# Fitting a minibinder to the InsJ-like helix-turn-helix domain

How do you cover a hydrophobic patch that is ringed with charges? At this site, leucine, isoleucine and methionine side chains lie among lysines, arginines and an aspartate. A binder has to bury the oily surface while leaving the polar groups either a partner or access to water.

The target is the insertion element IS150 protein InsJ-like helix-turn-helix domain-containing protein from the Bacillus cereus group.

Target sequence: MAKLRVTTEYGITVHDLLQEGRKTKNSFFKQRLMSIRLVMDGHSATSAAQIIGICRQSVSTYVQMFNSDGIESLL

Starting 90-residue minibinder: NKLREAVSLIDELIGRSSDEYVKEYGRRAKESYIEVYKYANPEDLRELDEVLQMLRNMRNSPLSEDQAEFMMELVLAKLEELREKIRRRQ

Predicted structure:
Amino acid sequence: MAKLRVTTEYGITVHDLLQEGRKTKNSFFKQRLMSIRLVMDGHSATSAAQIIGICRQSVSTYVQMFNSDGIESLL
Amino acid sequence: NKLREAVSLIDELIGRSSDEYVKEYGRRAKESYIEVYKYANPEDLRELDEVLQMLRNMRNSPLSEDQAEFMMELVLAKLEELREKIRRRQ
Repeated sequence: MAKLRVTTEYGITVHDLLQEGRKTKNSFFKQRLMSIRLVMDGHSATSAAQIIGICRQSVSTYVQMFNSDGIESLL
Repeated sequence: NKLREAVSLIDELIGRSSDEYVKEYGRRAKESYIEVYKYANPEDLRELDEVLQMLRNMRNSPLSEDQAEFMMELVLAKLEELREKIRRRQ
């Protein structure tokens, strides 16, 4: 994947992702939402992965899941 | 030692932030890290090592205040999950 980008077509903002992250106590869901937020804010998949402490492919997968199926796919 | 490093990193992240949530989550994370460390088996210690690496990355990364808040909350959530696992074993 040459360039990872979070879609804007769902109208989901960084603030929306922050609020969703605060609603859950599940660390895996928080982690997935943070992956999306970091890439949305301009981090590369590599940078986001390093910050969170997961592999780069996981960040890429979560972004692809979000782009394809929306926020509910990350639950 | 790793416990001192984790506590020092959390204190540093709290001290450089003006965000009350970062401070609150950080204080709770420190308490949870200490408890988990005290009762950890070798598998739990490996999970704590992951949290320690997250703390190192947070210190070294250019995070906005909102990102720092969320990352500290994530650290706390992971530590709380570990603490509950340990308590269930007790």

Each round makes one replacement in the incumbent, the best binder so far. All structures and outcomes here are computed rather than measured, so real binding may differ.

## Round 1: D66→P

Proline replaces D66, which sits early in binder helix 4 and just grazes target R37. Predicted binding is essentially unchanged, and the starting design remains the incumbent. Proline grazes the same arginine, suggesting that the aspartate's charge brings little net benefit.

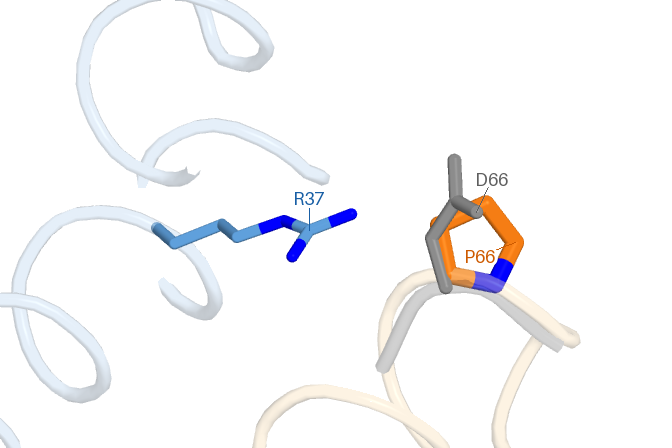
D66→P beside target R37, with the old side chain in gray, the new one in orange and target residues in blue. In every panel, a dashed line is a polar contact in that particular model; only those that persist from model to model count as bonds in the text.

## Round 2: K78→D

Farther along helix 4, K78 brushes target S27 and Q31. Reversing its charge with aspartate is predicted to weaken binding, so lysine stays. The variant cannot be placed reliably on the target, and the lysine's faint contacts do not explain the loss.

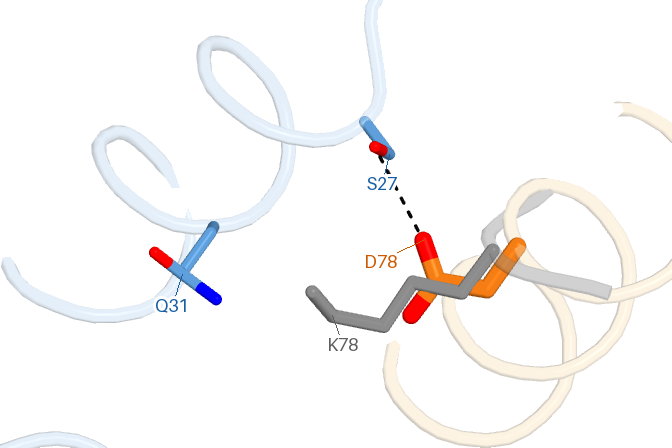
K78→D near target S27 and Q31.

## Round 3: L74→E

Glutamate takes the place of L74, a helix 4 residue resting against target S27, K30 and Q31. The calculation disfavors it, and leucine is retained. No dependable binding arrangement emerges. Although these target residues are polar, their carbon atoms offer leucine a packing surface, where a partly buried charge would probably be costly.

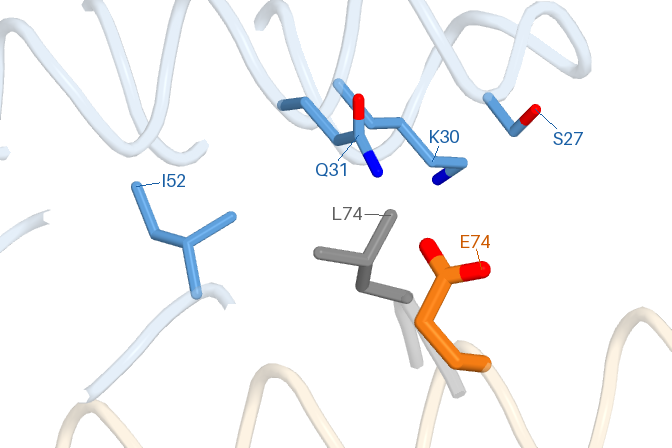
L74→E among target S27, K30, Q31 and I52.

## Round 4: P62→N

P62, in the binder loop between helices 3 and 4, has no lasting contact with the target. Asparagine here leaves expected binding about the same, and the incumbent stands. The new residue also stays clear of the target, although binder E81 now nestles against target S27.

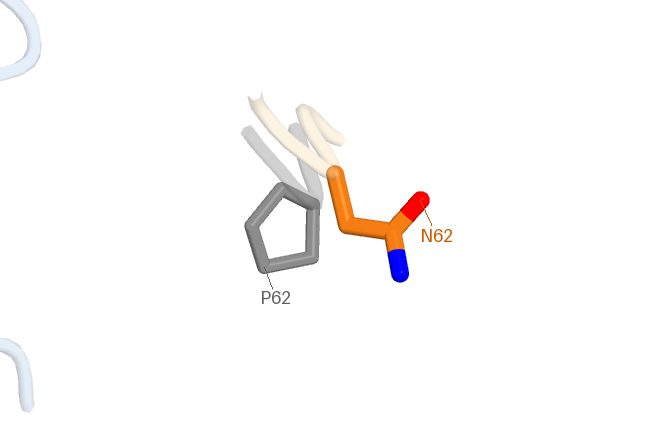
P62→N, with no target residue near enough to draw.

## Round 5: A77→E

The small A77 of helix 4, tucked against target S27 and K30, becomes glutamate. This is predicted to impair binding and is not kept. The complex becomes uncertain. Glutamate could in principle pair with the lysine, but there may be too little room for it.

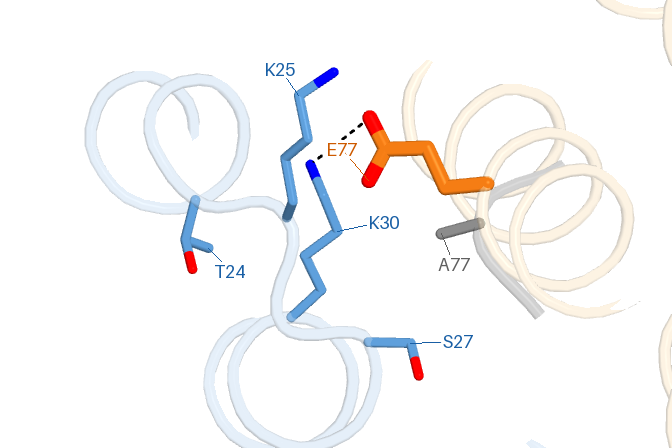
A77→E with target T24, K25, S27 and K30.

## Round 6: F70→M

On helix 4, F70 lays its ring against target L18, G21, K30 and M34. Changing it to methionine is predicted to strengthen binding greatly, making this variant the incumbent.

M70 keeps target L18 and M34 but trades G21 and K30 for L33 and R37. Its flexible chain probably follows a recess that a rigid ring fits poorly. Elsewhere, binder Y21 settles against target R22, and binder E81 against target S27.

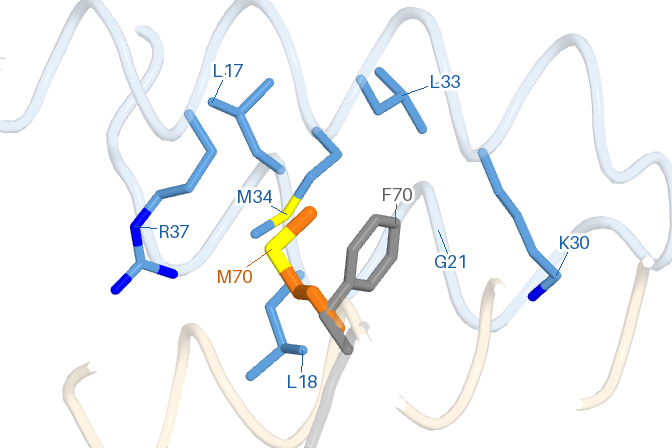
F70→M amid target L18, G21, K30, L33, M34 and R37.

## Round 7: S61→A

The binder's loop residue S61, which leans on target I51, becomes alanine. The calculation shows no clear preference, so serine remains. Alanine preserves the contact, implying that the hydroxyl contributes little.

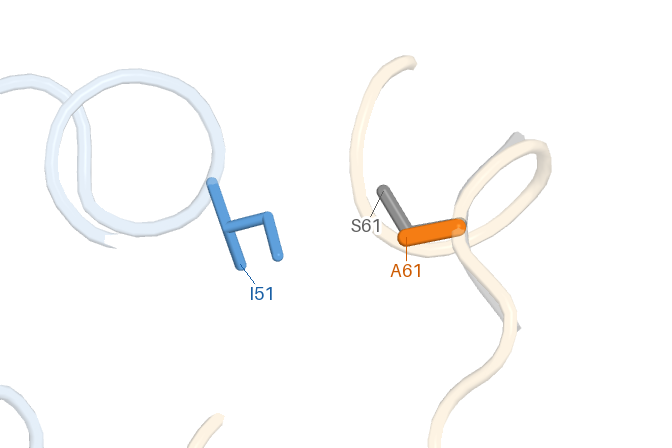
S61→A next to target I51.

## Round 8: E81→L

Leucine replaces E81, which lies against target S27 from helix 4 and hydrogen-bonds to both its backbone and its side chain. Binding is predicted to weaken sharply, and glutamate stays. The binder's placement is no longer trustworthy, plausibly because a hydrocarbon side chain cannot accept those hydrogen bonds.

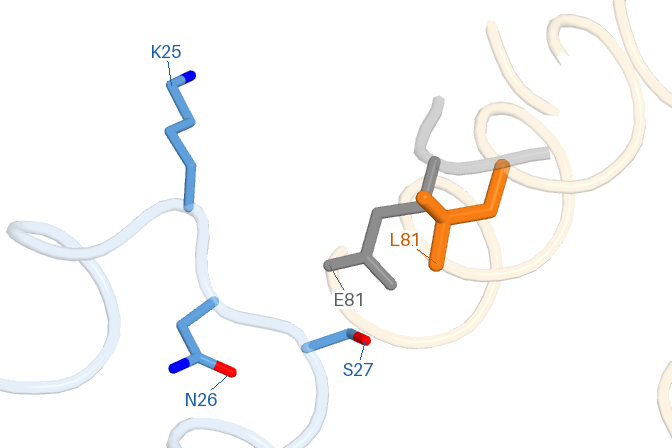
E81→L beside target K25, N26 and S27.

## Round 9: L74→S

Binder L74, in contact with target S27, K30 and Q31, now shrinks to serine. The replacement is strongly disfavored by the calculation and is dropped. As with glutamate, no convincing complex results. Serine is uncharged, so the shared problem seems to be the loss of leucine's hydrophobic bulk.

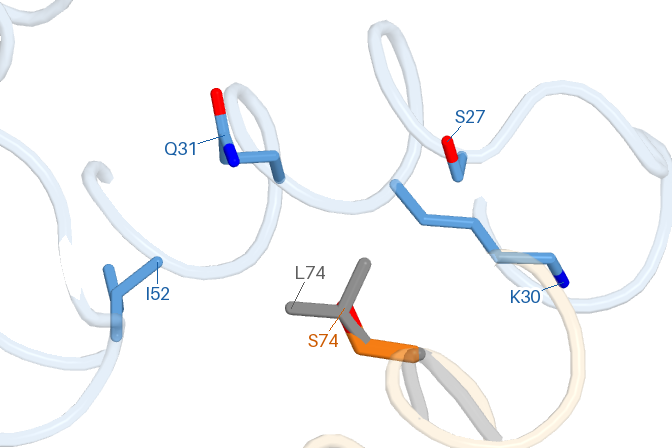
L74→S overlaid on the earlier design's pose, with target S27, K30, Q31 and I52.

## Round 10: A77→L

Leucine goes in for binder A77, whose methyl group meets target S27 and K30. It is predicted to impair binding severely, leaving the incumbent in place. The docking is again uncertain. With both a charged and an oily replacement faring poorly, size is the likely constraint.

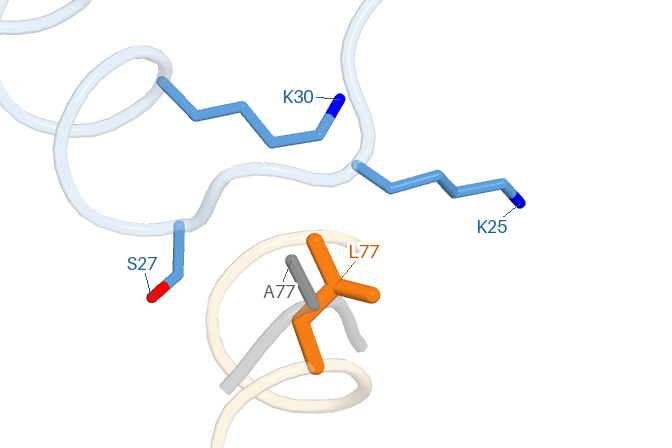
A77→L near target K25, S27 and K30.

## Round 11: D66→S

In the incumbent, D66 makes only glancing contact with target L18 and R37. Serine here is predicted to improve binding substantially and is carried forward alongside M70.

S66 hydrogen-bonds to target R37, and binder M70 now reaches target L17 too. Proline also removed the charge, without benefit, albeit while F70 was present. The gain therefore probably comes from a compact, well-placed hydroxyl that lets the helix seat more snugly.

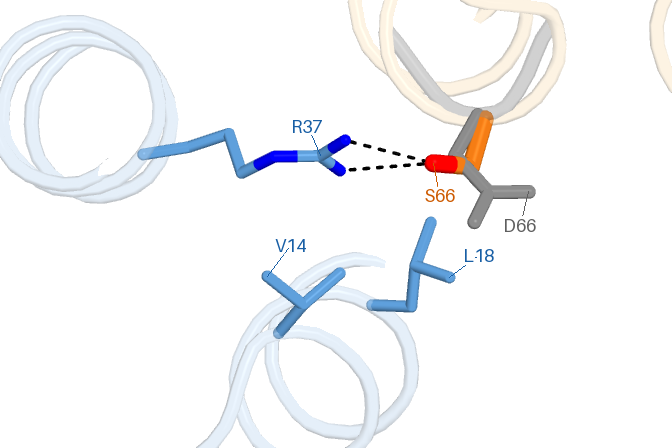
D66→S with target V14, L18 and R37.

## Round 12: M70→Y

Tyrosine replaces binder M70, now nested among target L17, L18, L33, M34 and R37. The calculation heavily disfavors the change, so methionine stays.

Y70 touches target L18, G21, K30 and M34, as the original phenylalanine did, and hydrogen-bonds to the K30 backbone. Binder Q67 gains contact with target M34, while binder Y21 loses target R22. The added bond apparently cannot make up for leaving methionine's niche.

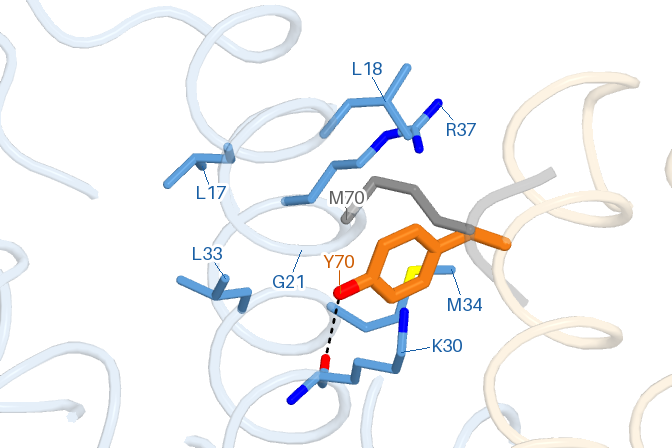
M70→Y amid target L17, L18, G21, K30, L33, M34 and R37.

## Round 13: S61→F

Back in the binder loop, S61 and its contact with target I51 give way to phenylalanine. Modelled binding hardly moves, and the incumbent holds. The ring covers target Q50 as well as I51, yet this position appears largely indifferent to size.

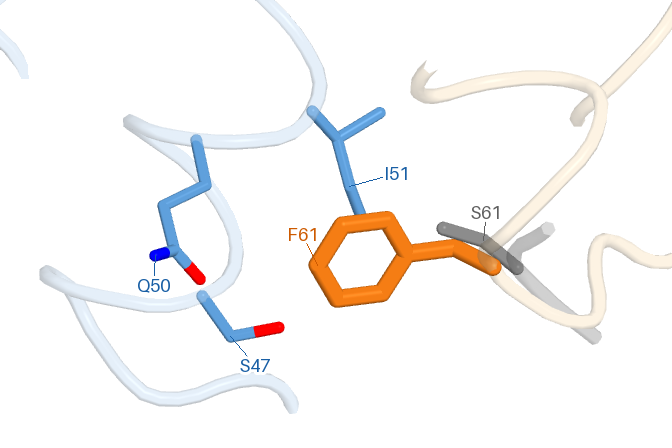
S61→F beside target S47, Q50 and I51.

## Round 14: M70→F

With S66 in place, binder M70, which touches target L17, L18, L33, M34 and R37, reverts to phenylalanine. This is predicted to weaken binding greatly, and M70 is kept.

The ring retains target L18, L33 and M34 but exchanges L17 and R37 for G21 and K30. New packing by binder N57 against target Q50, and binder Q67 against target R37, does not compensate. Both aromatics shift the same way, which points to a mismatch in shape.

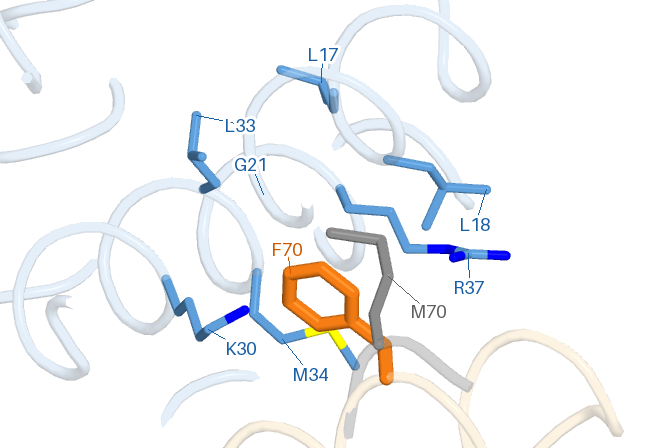
M70→F among target L17, L18, G21, K30, L33, M34 and R37.

## Round 15: Q67→M

Q67 on helix 4, which abuts target L38 and hydrogen-bonds to target D41, becomes methionine. A large loss of binding is predicted, so glutamine remains. M67 lies against target M34, R37 and D41 but cannot donate a hydrogen bond, probably leaving the aspartate covered without a polar partner from this position.

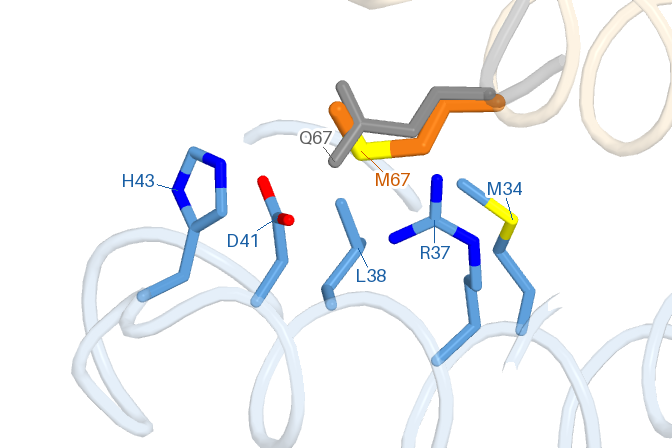
Q67→M with target M34, R37, L38, D41 and H43.

## Round 16: E81→K

Lysine replaces binder E81, the hydrogen-bond partner of target S27. The calculation strongly disfavors it, and the incumbent is unchanged. No reliable bound structure is found. Like leucine, lysine lacks a side-chain acceptor, and its charge may also be unwelcome near target K25.

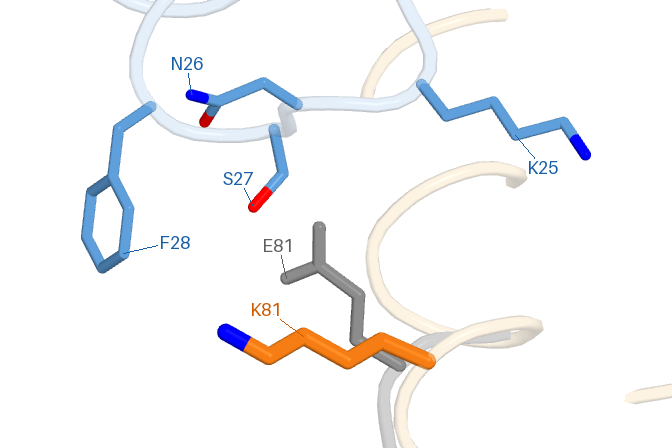
E81→K near target K25, N26, S27 and F28.

## Round 17: E73→G

E73 on helix 4 rests against target R22 and K30, forming a salt bridge with the latter. Cutting it back to glycine is predicted to improve binding, and the variant becomes the incumbent.

G73 only skims target K30, while binder S66 gains packing against target L18. Glycine usually destabilizes helices, and the salt bridge is gone, so one possible explanation is that the long glutamate crowded the interface.

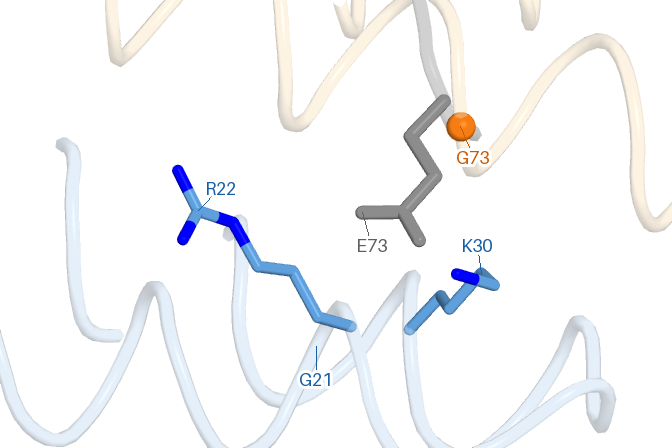
E73→G beside target G21, R22 and K30.

## Round 18: G73→S

Binder G73, in faint contact with target K30, becomes serine. Predicted binding stays level, and glycine is retained. S73 hydrogen-bonds to K30 without evident gain, suggesting that being small matters more here than engaging the lysine.

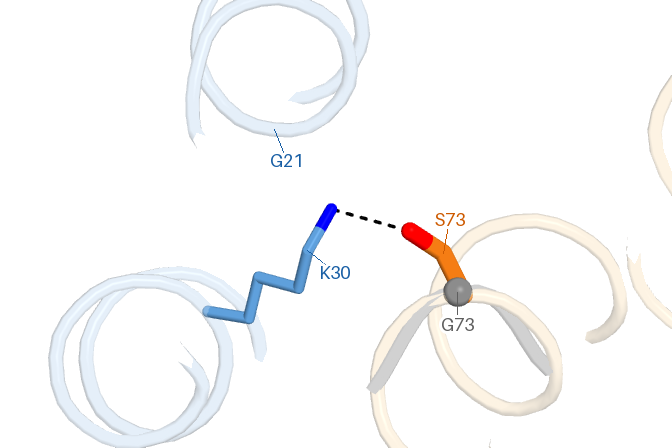
G73→S with target G21 and K30.

## Round 19: N57→Y

On binder helix 3, N57 hydrogen-bonds to the backbone of target Q50 and touches target I51. Tyrosine in its place is predicted to impair binding, so asparagine stays.

Y57 keeps the I51 contact but loses the hydrogen bond. Binder L63, Q67 and M71 also lose their packing against target I51, L38 and I52, respectively, as though the ring nudges this side of the interface apart.

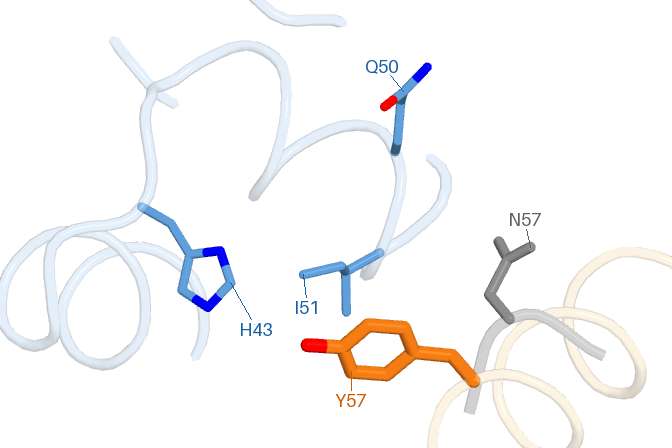
N57→Y near target H43, Q50 and I51.

## What this target wants from a binder

The best design combines F70→M, D66→S and E73→G, and is predicted to bind far better than the start, with a confidently modelled interface.

Final sequence: NKLREAVSLIDELIGRSSDEYVKEYGRRAKESYIEVYKYANPEDLRELDEVLQMLRNMRNSPLSESQAEMMMGLVLAKLEELREKIRRRQ

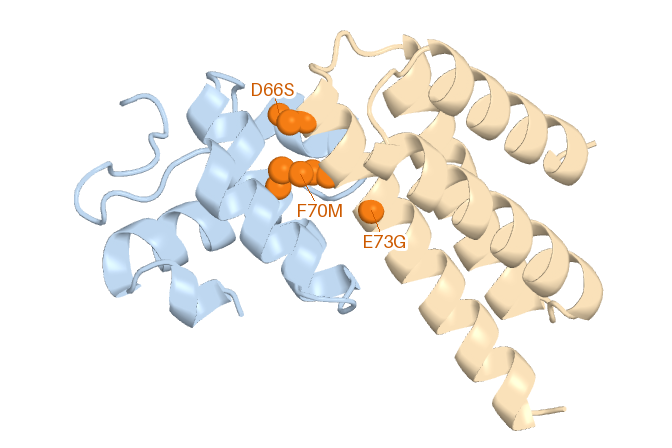
The final complex, with the target in pale blue, the binder in pale orange and side chains that differ from the start as orange spheres.

Binder helix 4 carries most of the interface. The predictions favor flexible methionine at position 70, against target L17, L18, L33, M34 and R37, with hydrophobic leucine at 74 and tiny alanine at 77 facing target S27 and K30. Binder L63 and M71 add packing around target I51, though neither is varied here.

Around that core, the calculation prefers specific polar partners: serine at 66 for target R37, glutamine at 67 for target D41, glutamate at 81 for target S27, and asparagine at 57 for the backbone of target Q50. Position 73 does best with glycine or serine, while loop positions 61 and 62 tolerate the replacements tried.

The predictions argue against aromatic rings at 70, polar residues at 74, larger side chains at 77, glutamate at 73 and aspartate at 78. They also disfavor giving up the hydrogen bonds at 57, 67 or 81 for extra hydrophobic surface.